# Recognition of a Methanobrevibacter HEPN domain by a helical minibinder

The target is a HEPN domain-containing protein from Methanobrevibacter, and the sequence shown may represent a single domain of it. Its binding site is built from several helices and neighbouring loops. The binder is a 63-residue helical miniprotein.

Target sequence: MFTKLIYENKEDLIPDSCDDRCINSTIINRSYYSAYSYSSLWLNNKYNFKVKKSWDFINDNEQYKSEHRQVIDELKYKKQFTCSNKLMECKRIRNIADYEMFHDITDKDVENCFKNMEYIIKKLKLEL

Starting binder sequence: NAEERLREMLYNISSYSPGQIVYLAKDASKEIRKEVLKALAAFSREQGDSDLYNAYSKALRAL

Co-folded model of the target and the binder:
């Protein structure tokens, strides 16, 4: 809901000290994490799936594939192929938004990530 | 000032998007950019987000 409100009122909500790139990055970030978190919850509630920790903090290395990748893969294993692909696409855009600060983010990128988030949540709710 | 704002954001890191923090830190001193990247890498690792962890760690090594 909050992400939808920001998206729909983006031009009216932009503070003077934050340009479009900042706002777009925030919408993308929140859209992705909403979809990821809901997918993780859905997998847990329906199949008792829990991600394995990917880091060995003693040796400071990755012991297993990332927790985000585990969720994307598990959706695929549970035959939610469209949700898995849309979540992966949102993650790609989120990586640009949260790291590639000089790489352009278009209004279409924002719309795609937000719409993918809405699709995933609606689809998985129907599969409860 | 900008340094104080970034330090507040890092103290409350979950309240902000990483892209917002990185963008606001882009013109900060080398010392502050290192602090930001360390915090974001640690947060990303805690969240199990290897893509962002690797990106921030690579940027940190390049400074």
């Amino acid at each position: 809901m909050f992400t939808k409100l920001i998206y729909e009122n983006k031009e009216d909500l932009i503070p003077d000290s934050c340009d479009d790139r900042c706002i777009n990055s925030t919408i993308i970030n929140r859209s992705y994490y909403s979809a990821y978190s809901y997918s993780s919850l859905w997998l847990n509630n329906k199949y008792n799936f829990k991600v394995k920790k990917s880091w060995d903090f003693i040796n400071d290395n990755e012991q297993y594939k990332s927790e985000h990748r585990q969720v994307i893969d598990e959706l695929k294993y549970k035959k939610q192929f469209t949700c898995s692909n849309k979540l992966m696409e949102c993650k790609r855009i989120r990586n640009i938004a949260d790291y590639e600060m000089f790489h352009d983010i278009t209004d279409k990128d924002v719309e795609n990530c937000f719409k993918n988030m809405e699709y995933i949540i609606k689809k998985l709710k129907l599969e409860l | 000032n900008a340094e104080e704002r970034l330090r507040e954001m890092l103290y409350n890191i979950s309240s902000y998007s990483p892209g917002q923090i990185v963008y606001l830190a882009k013109d900060a001193s080398k010392e502050i950019r290192k602090e930001v990247l360390k915090a974001l890498a640690a947060f990303s690792r805690e969240q199990g987000d290897s893509d962002l962890y690797n990106a921030y760690s690579k940027a940190l090594r390049a400074l």

One helical stretch of the target presents Lys91, Arg94, Asn95, Asp98 and Tyr99, with Met101 and Phe102 on the loop beyond. A second part of the site runs from Asp19 through Arg21 and Cys22 to Tyr33, and a third includes Trp55, Ser66 and His68. The binder approaches mainly with helices 2 and 4 and the loops leading into them.

All structures and outcomes here are computed, and none comes from an assay. Each trial makes one or more substitutions in the parent, the best design up to that point, and is judged against it. Substitutions always refer to binder residues.

## Helices 2 and 3 and their loops

In the first trial, what Glu46Ala produces is essentially unaltered predicted binding. Position 46 lies in helix 3, and neither glutamate nor alanine makes a lasting contact with the target. Removing a charge that has no partner across the interface appears to cost little. The starting design remains the parent.

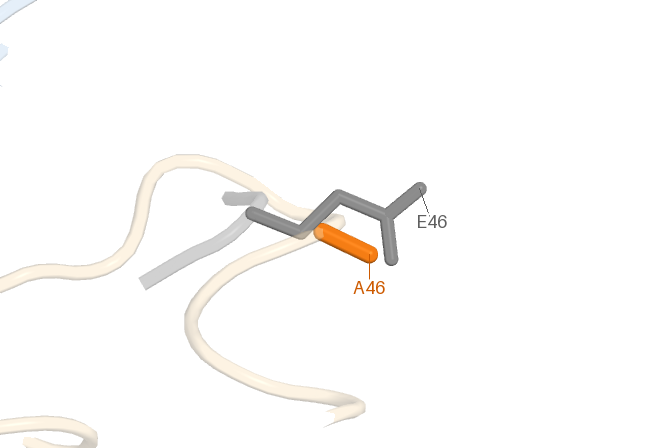
Glu46Ala, with no target residue near enough to draw; close-ups show the old side chain in gray, the new one in orange and target residues in blue. The close-ups each come from a single predicted structure, whose polar contacts are dashed; the discussion ignores those that don't recur across predictions.

Consider Pro18Lys, which is predicted to worsen binding. In the parent, Pro18 sits at the start of helix 2 and rests against the target's Asp98. Lysine might seem a natural partner for an aspartate, but the variant yields no reliable bound arrangement, so its contacts cannot be read. Proline is compact, rigid and well suited to the first turn of a helix, and a long, flexible side chain may be a poor replacement. Pro18 stays.

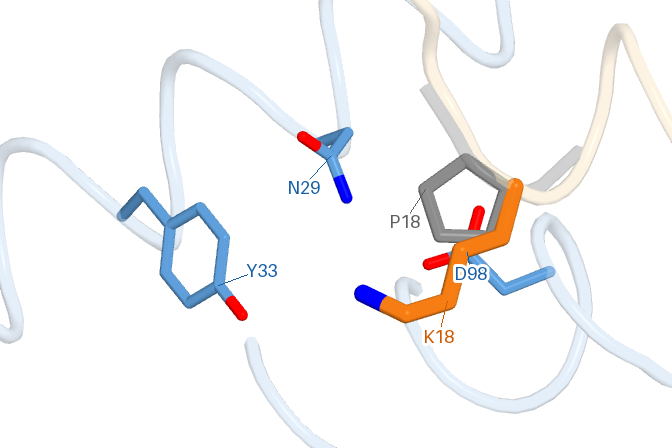
Pro18Lys, shown with target residues Asn29, Tyr33 and Asp98.

The paired substitution Ser14Asp/Tyr16Phe leaves predicted affinity about as it is. Both positions lie in the loop before helix 2, and both only graze the target's Arg30, before and after the change. The new aspartate forms no salt bridge with that arginine, a reminder that opposite charges need suitable geometry as well as proximity. Neither substitution is kept.

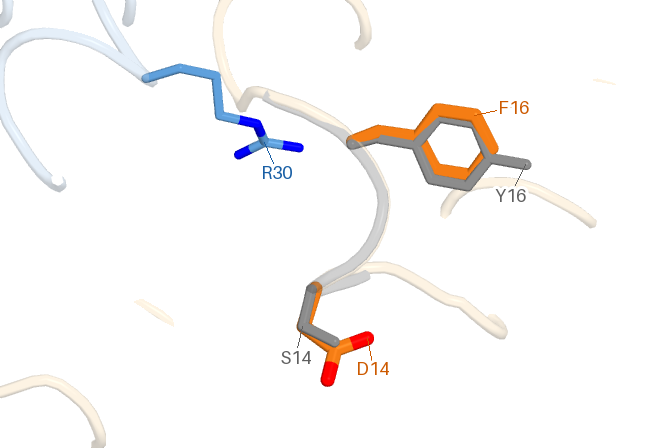
Ser14Asp/Tyr16Phe, shown with the target's Arg30.

Ser50Asn renders the binder neither more nor less potent in predicted binding. Ser50, at the beginning of helix 4, is hydrogen-bonded to the target's Glu62. Asparagine bonds to the target's Ser54 instead and lies against its Ser66. One polar contact replaces another, which suggests that this part of the target offers several roughly equivalent partners. The parent is unchanged.

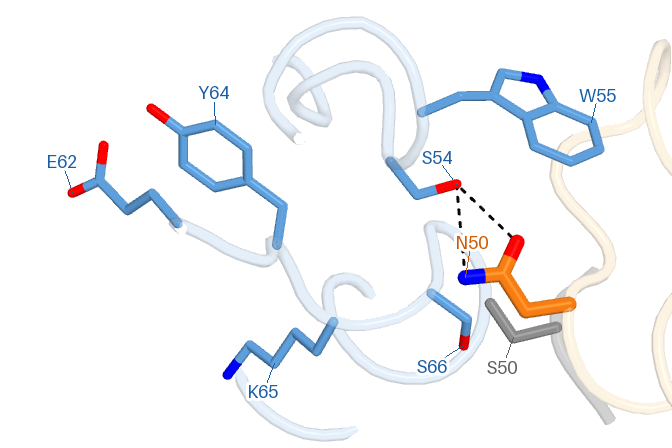
Ser50Asn, shown with target residues including Ser54, Glu62 and Ser66.

## The surface around target Tyr99 and Met101

With Val22Met introduced, the predicted affinity rises sharply. Position 22, in helix 2, packs against the target's Met101 as either valine or methionine, so the identity of the partner does not explain the gain. The fit may be closer: valine is short and branches next to the backbone, whereas methionine is longer and can bend along a nonpolar surface. It is also generally more comfortable in a helix. This variant becomes the parent.

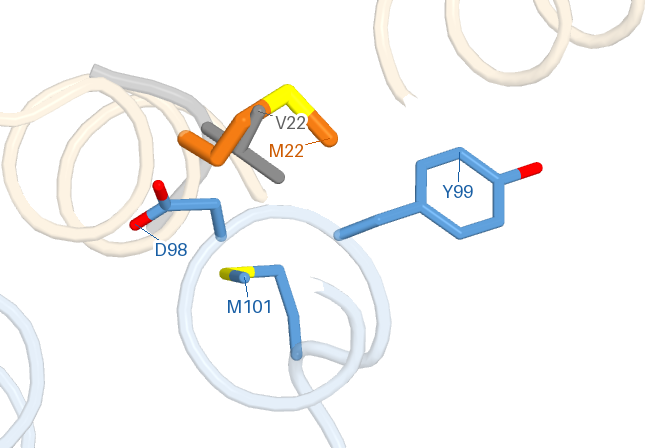
Val22Met, shown with target residues Asp98, Tyr99 and Met101.

Relative to this new parent, Ala55Gly is expected to make the binder less potent. The methyl group of Ala55, in helix 4, lies against the target's Tyr99. Glycine makes a backbone hydrogen bond to that tyrosine, and another appears between the backbones of binder Gly48 and target Glu67, while binder Lys26 loses touch with target Phe102. The added bonds do not appear to repay the lost nonpolar packing, and glycine may also loosen the helix. The substitution is dropped.

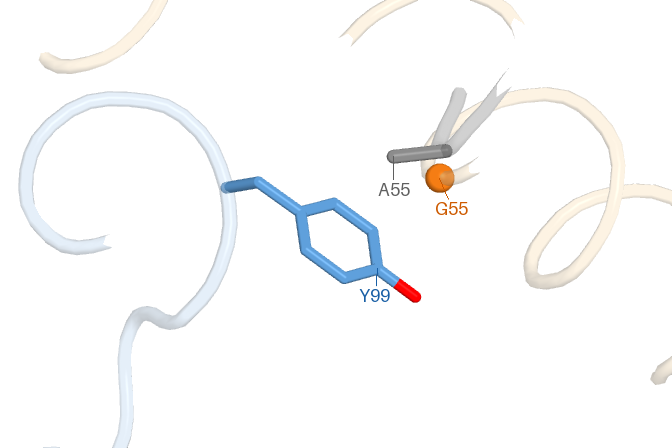
Ala55Gly, shown with the target's Tyr99.

What Arg33Phe/Gly48Ser produces is tighter predicted binding. Arg33, in helix 3, has no persistent partner on the target, whereas phenylalanine there packs against the target's Met101. In the loop before helix 4, Gly48 brushes the target's Glu67 and His68, and serine adds only an equally faint contact with its Lys53. Elsewhere, binder Asp51 stops packing against target Asn95.

An aromatic ring against methionine is a familiar favourable pairing and a plausible source of the predicted gain. The two substitutions arrive together, however, so neither can be given the credit. Both pass into the new parent.

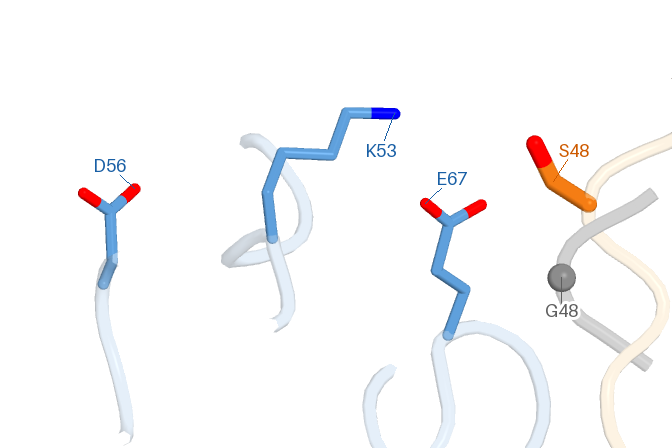
Gly48Ser, shown with target residues Lys53, Asp56 and Glu67.

Consider Leu24Tyr, which is modelled to weaken binding. Leu24, in helix 2, packs against the target's Cys22. Tyrosine trades that contact for a hydrogen bond to the backbone of the target's Ser17, and binder residues Lys26 and Phe33 both lose contact with target Met101. The larger ring may shift how the binder sits, gaining one polar contact at the expense of packing elsewhere. Leucine is retained.

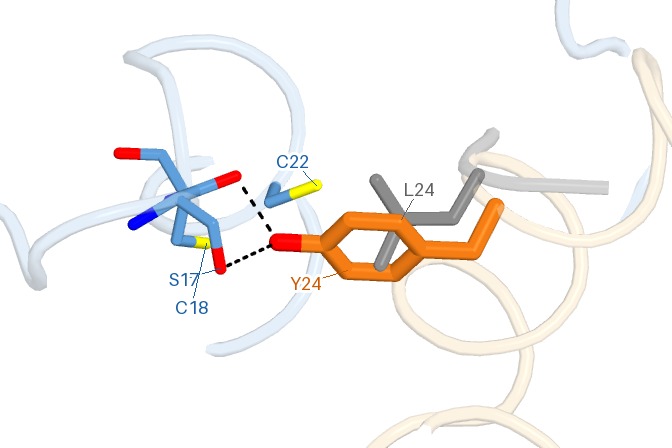
Leu24Tyr, shown with target residues Ser17, Cys18 and Cys22.

## Target Arg94, Asp98 and their neighbours

The double substitution Leu52Gln/Tyr56Leu greatly weakens predicted affinity. In the parent, these helix 4 residues lie a turn apart. Leu52 packs against the target's Arg94 and Asp98, while Tyr56 lies on its Tyr99 and donates a hydrogen bond to the backbone of its Asp98. The variant cannot be placed on the target with confidence. Glutamine makes a nonpolar position polar, and leucine lacks both the ring and the hydroxyl of tyrosine; either change, or both, could be responsible. The parent keeps its original pair.

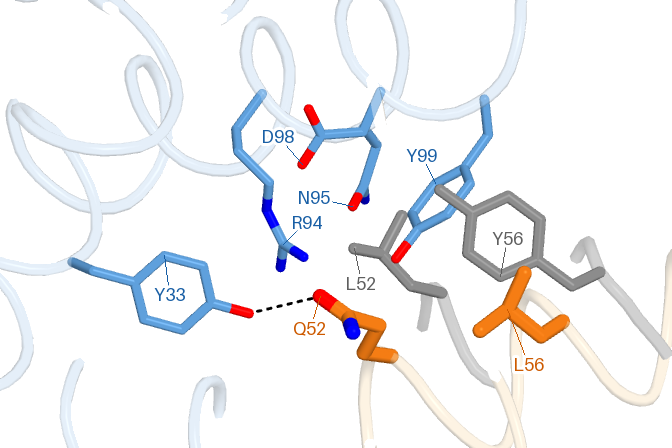
Leu52Gln/Tyr56Leu, shown with target residues Tyr33, Arg94, Asn95, Asp98 and Tyr99.

The reversion Met22Val renders the binder far less potent in predicted binding. In the current parent, Met22 touches both Tyr99 and Met101 of the target, and valine reaches only Met101. Binder Tyr23 picks up contact with target Met101 but stops packing against target Asp19, and binder Asp49 loses contact with target His68. The preference for methionine thus holds in two backgrounds, supporting the inference that its length fills space that valine cannot. Met22 stays.

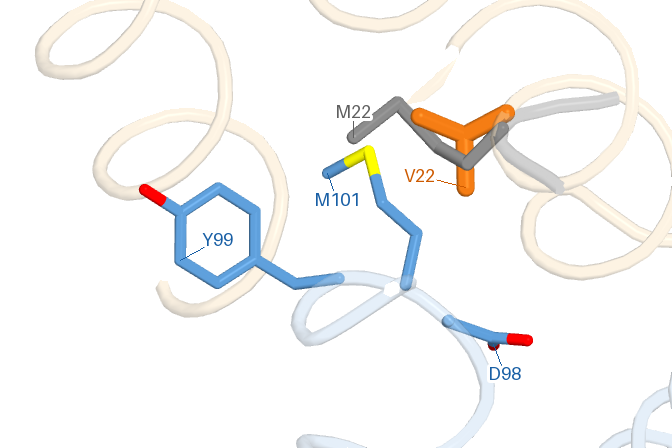
Met22Val, shown with target residues Asp98, Tyr99 and Met101.

With Asp49Thr introduced, the predicted affinity falls steeply. Asp49, in the loop before helix 4, packs against the target's His68 and forms a salt bridge with its Arg94. Threonine still touches His68 and also rests against the target's Tyr33, but it has no charge to offer the arginine. The lost ion pair is the likeliest explanation, and the parent keeps its aspartate.

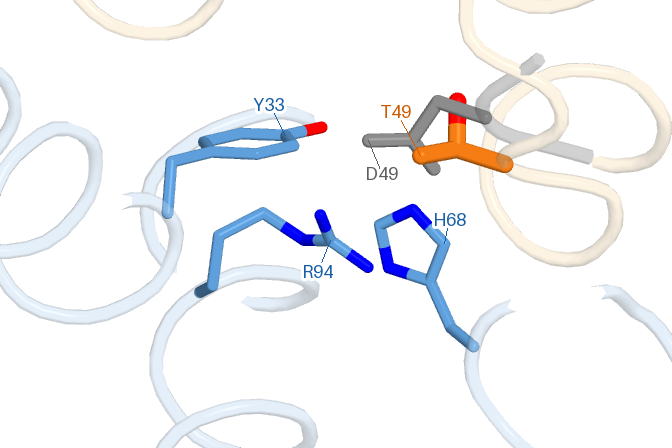
Asp49Thr, shown with target residues Tyr33, His68 and Arg94.

## Target Asp19 and Tyr99, facing helices 2 and 4

Compared with the parent, Tyr23Glu is expected to make the binder much less potent. Tyr23, in helix 2, lies across the target's Asp19, Arg21 and Cys22 and is hydrogen-bonded to that aspartate. Glutamate still touches Asp19 and Cys22, but loses Arg21 and brings its negative charge close to that of Asp19. Binder Leu24 also parts from target Cys22. Charge repulsion and the loss of a broad ring probably both contribute, and the substitution is not adopted.

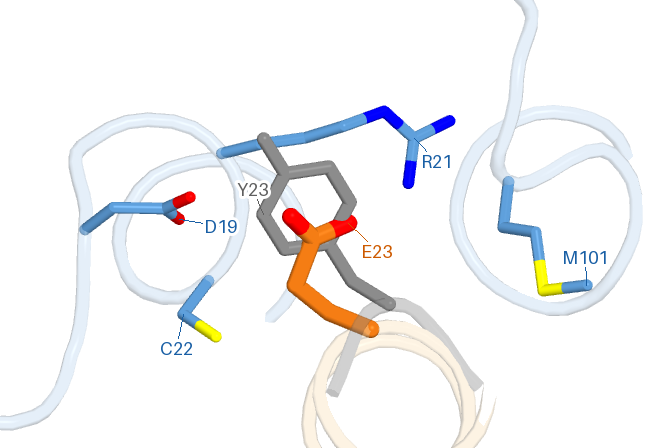
Tyr23Glu, shown with target residues Asp19, Arg21, Cys22 and Met101.

What Ala55Leu produces is much tighter predicted binding. Alanine touches only the target's Tyr99, while leucine packs against both Tyr99 and Asn95, a turn apart on the same target helix. Nearby, binder Asp51 gains a hydrogen bond to target Ser66 and packs against target Lys91. Glycine, alanine and leucine now form a consistent series, in which more nonpolar bulk gives better predicted binding. The inference is that alanine leaves usable space beside the tyrosine. The leucine variant becomes the parent.

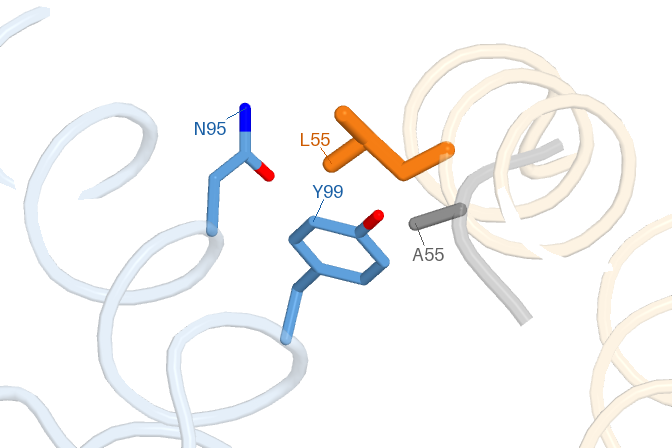
Ala55Leu, shown with target residues Asn95 and Tyr99.

Consider Pro18Met/Phe33Met, which is predicted to worsen binding greatly. Each methionine keeps its predecessor's partner on the target, Asp98 for position 18 and Met101 for position 33. The differences lie elsewhere: binder Met22 leaves target Tyr99, binder Tyr53 leaves target Trp55, and binder Ser50 switches a hydrogen bond from target Ser54 to target Tyr64. Replacing two rings with flexible chains may alter how the whole binder is seated. The result agrees with the earlier preference for Pro18, although the effects of the two substitutions cannot be separated. Both are discarded.

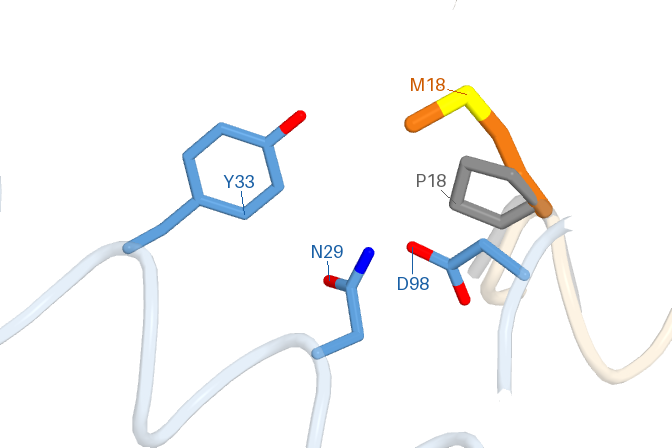
Pro18Met, shown with target residues Asn29, Tyr33 and Asp98.

## Polar contacts at target Arg94, Lys91 and Asp19

The substitution Asp49Asn sharply weakens predicted affinity. In this parent, Asp49 pairs with the target's Arg94, packs against its His68 and accepts a hydrogen bond from its Tyr33. With asparagine, no dependable model of the complex emerges. Asparagine is almost the same size and shape as aspartate but is neutral, so this result, together with that for threonine, points to the negative charge as the feature that matters. Asp49 is retained.

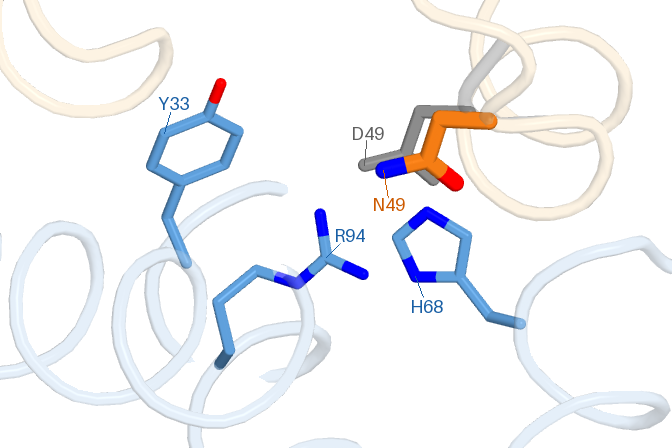
Asp49Asn, shown with target residues Tyr33, His68 and Arg94.

Asp51Gly renders the binder less potent in predicted binding. Asp51, early in helix 4, packs against the target's Lys91, forms a salt bridge with it and is hydrogen-bonded to the target's Ser66. Glycine keeps only a glancing contact with Ser66. Binder Tyr53 also loses a hydrogen bond to target Asp60, and binder Leu55 loses contact with target Asn95. The aspartate seems both to supply a complementary charge and to help position its helix, though the predicted penalty is smaller than those at position 49. The parent stands.

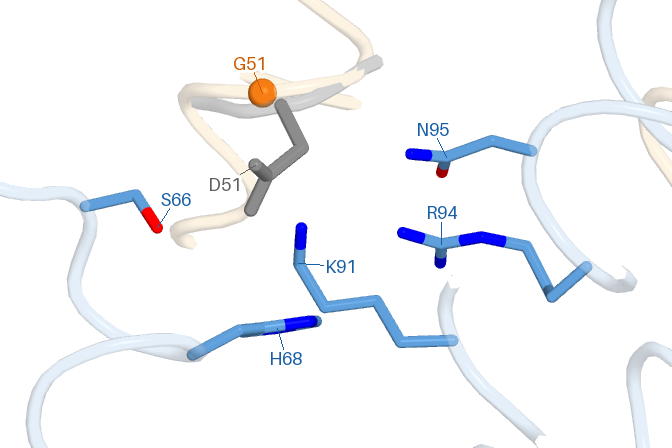
Asp51Gly, shown with target residues Ser66, His68, Lys91, Arg94 and Asn95.

With Tyr23Phe introduced, the predicted affinity holds about steady. Phenylalanine lacks the hydroxyl that bonds to the target's Asp19, but its ring still covers the target's Asp19, Arg21 and Cys22. Set beside the glutamate result, this suggests that the uncharged ring does most of the work and that the hydrogen bond adds little. With no clear advantage for phenylalanine, tyrosine stays.

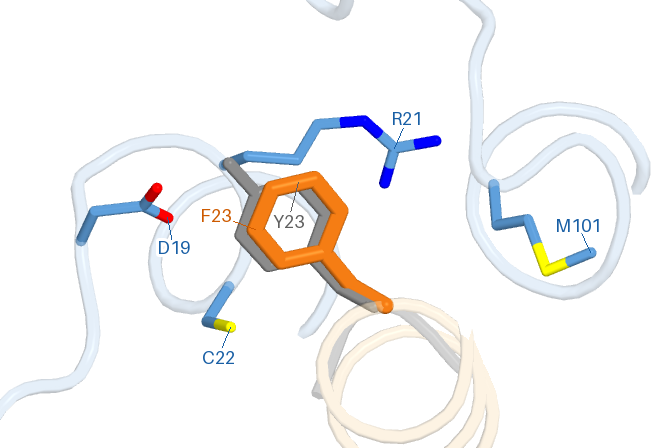
Tyr23Phe, shown with target residues Asp19, Arg21, Cys22 and Met101.

## The interface as a whole

The best design carries Val22Met/Arg33Phe/Gly48Ser/Ala55Leu. It is predicted to bind far better than the starting design, and its interface is modelled with confidence.

Final binder sequence: NAEERLREMLYNISSYSPGQIMYLAKDASKEIFKEVLKALAAFSREQSDSDLYNLYSKALRAL

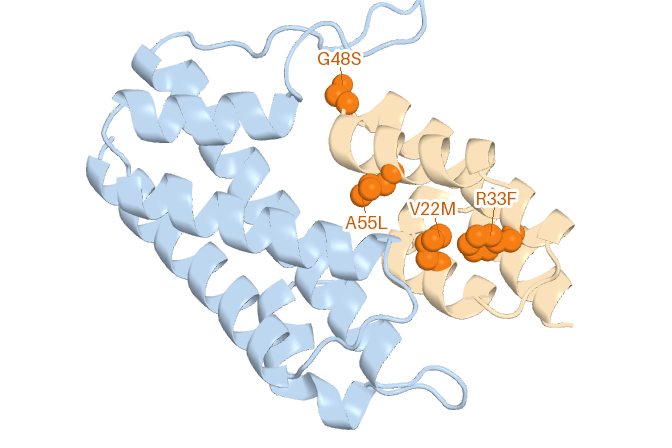
The final complex, with the target in pale blue, the binder in pale orange and the side chains that differ from the start as orange spheres.

The predictions favour a binder that covers the target's Tyr99 and Met101 with ample nonpolar side chains, most clearly methionine at binder position 22 and leucine at 55. Binder Phe33 joins this patch, though its benefit is seen only together with Ser48. Binder Leu52 and Tyr56, tested only as a pair, are best preserved against the target's Arg94, Asp98 and Tyr99.

Around this core, the predictions favour aspartate at binder position 49 for the target's Arg94 and, less strongly, at 51 for its Lys91. Along helix 2 they favour proline at 18, an aromatic ring at 23 and leucine at 24. Binder positions 14, 16, 46 and 50 tolerate the changes tried.

The changes to avoid, on these predictions, are neutralising the binder's Asp49, placing a negative charge beside the target's Asp19, shortening the side chains at binder positions 22 and 55, and giving up nonpolar packing for an extra hydrogen bond.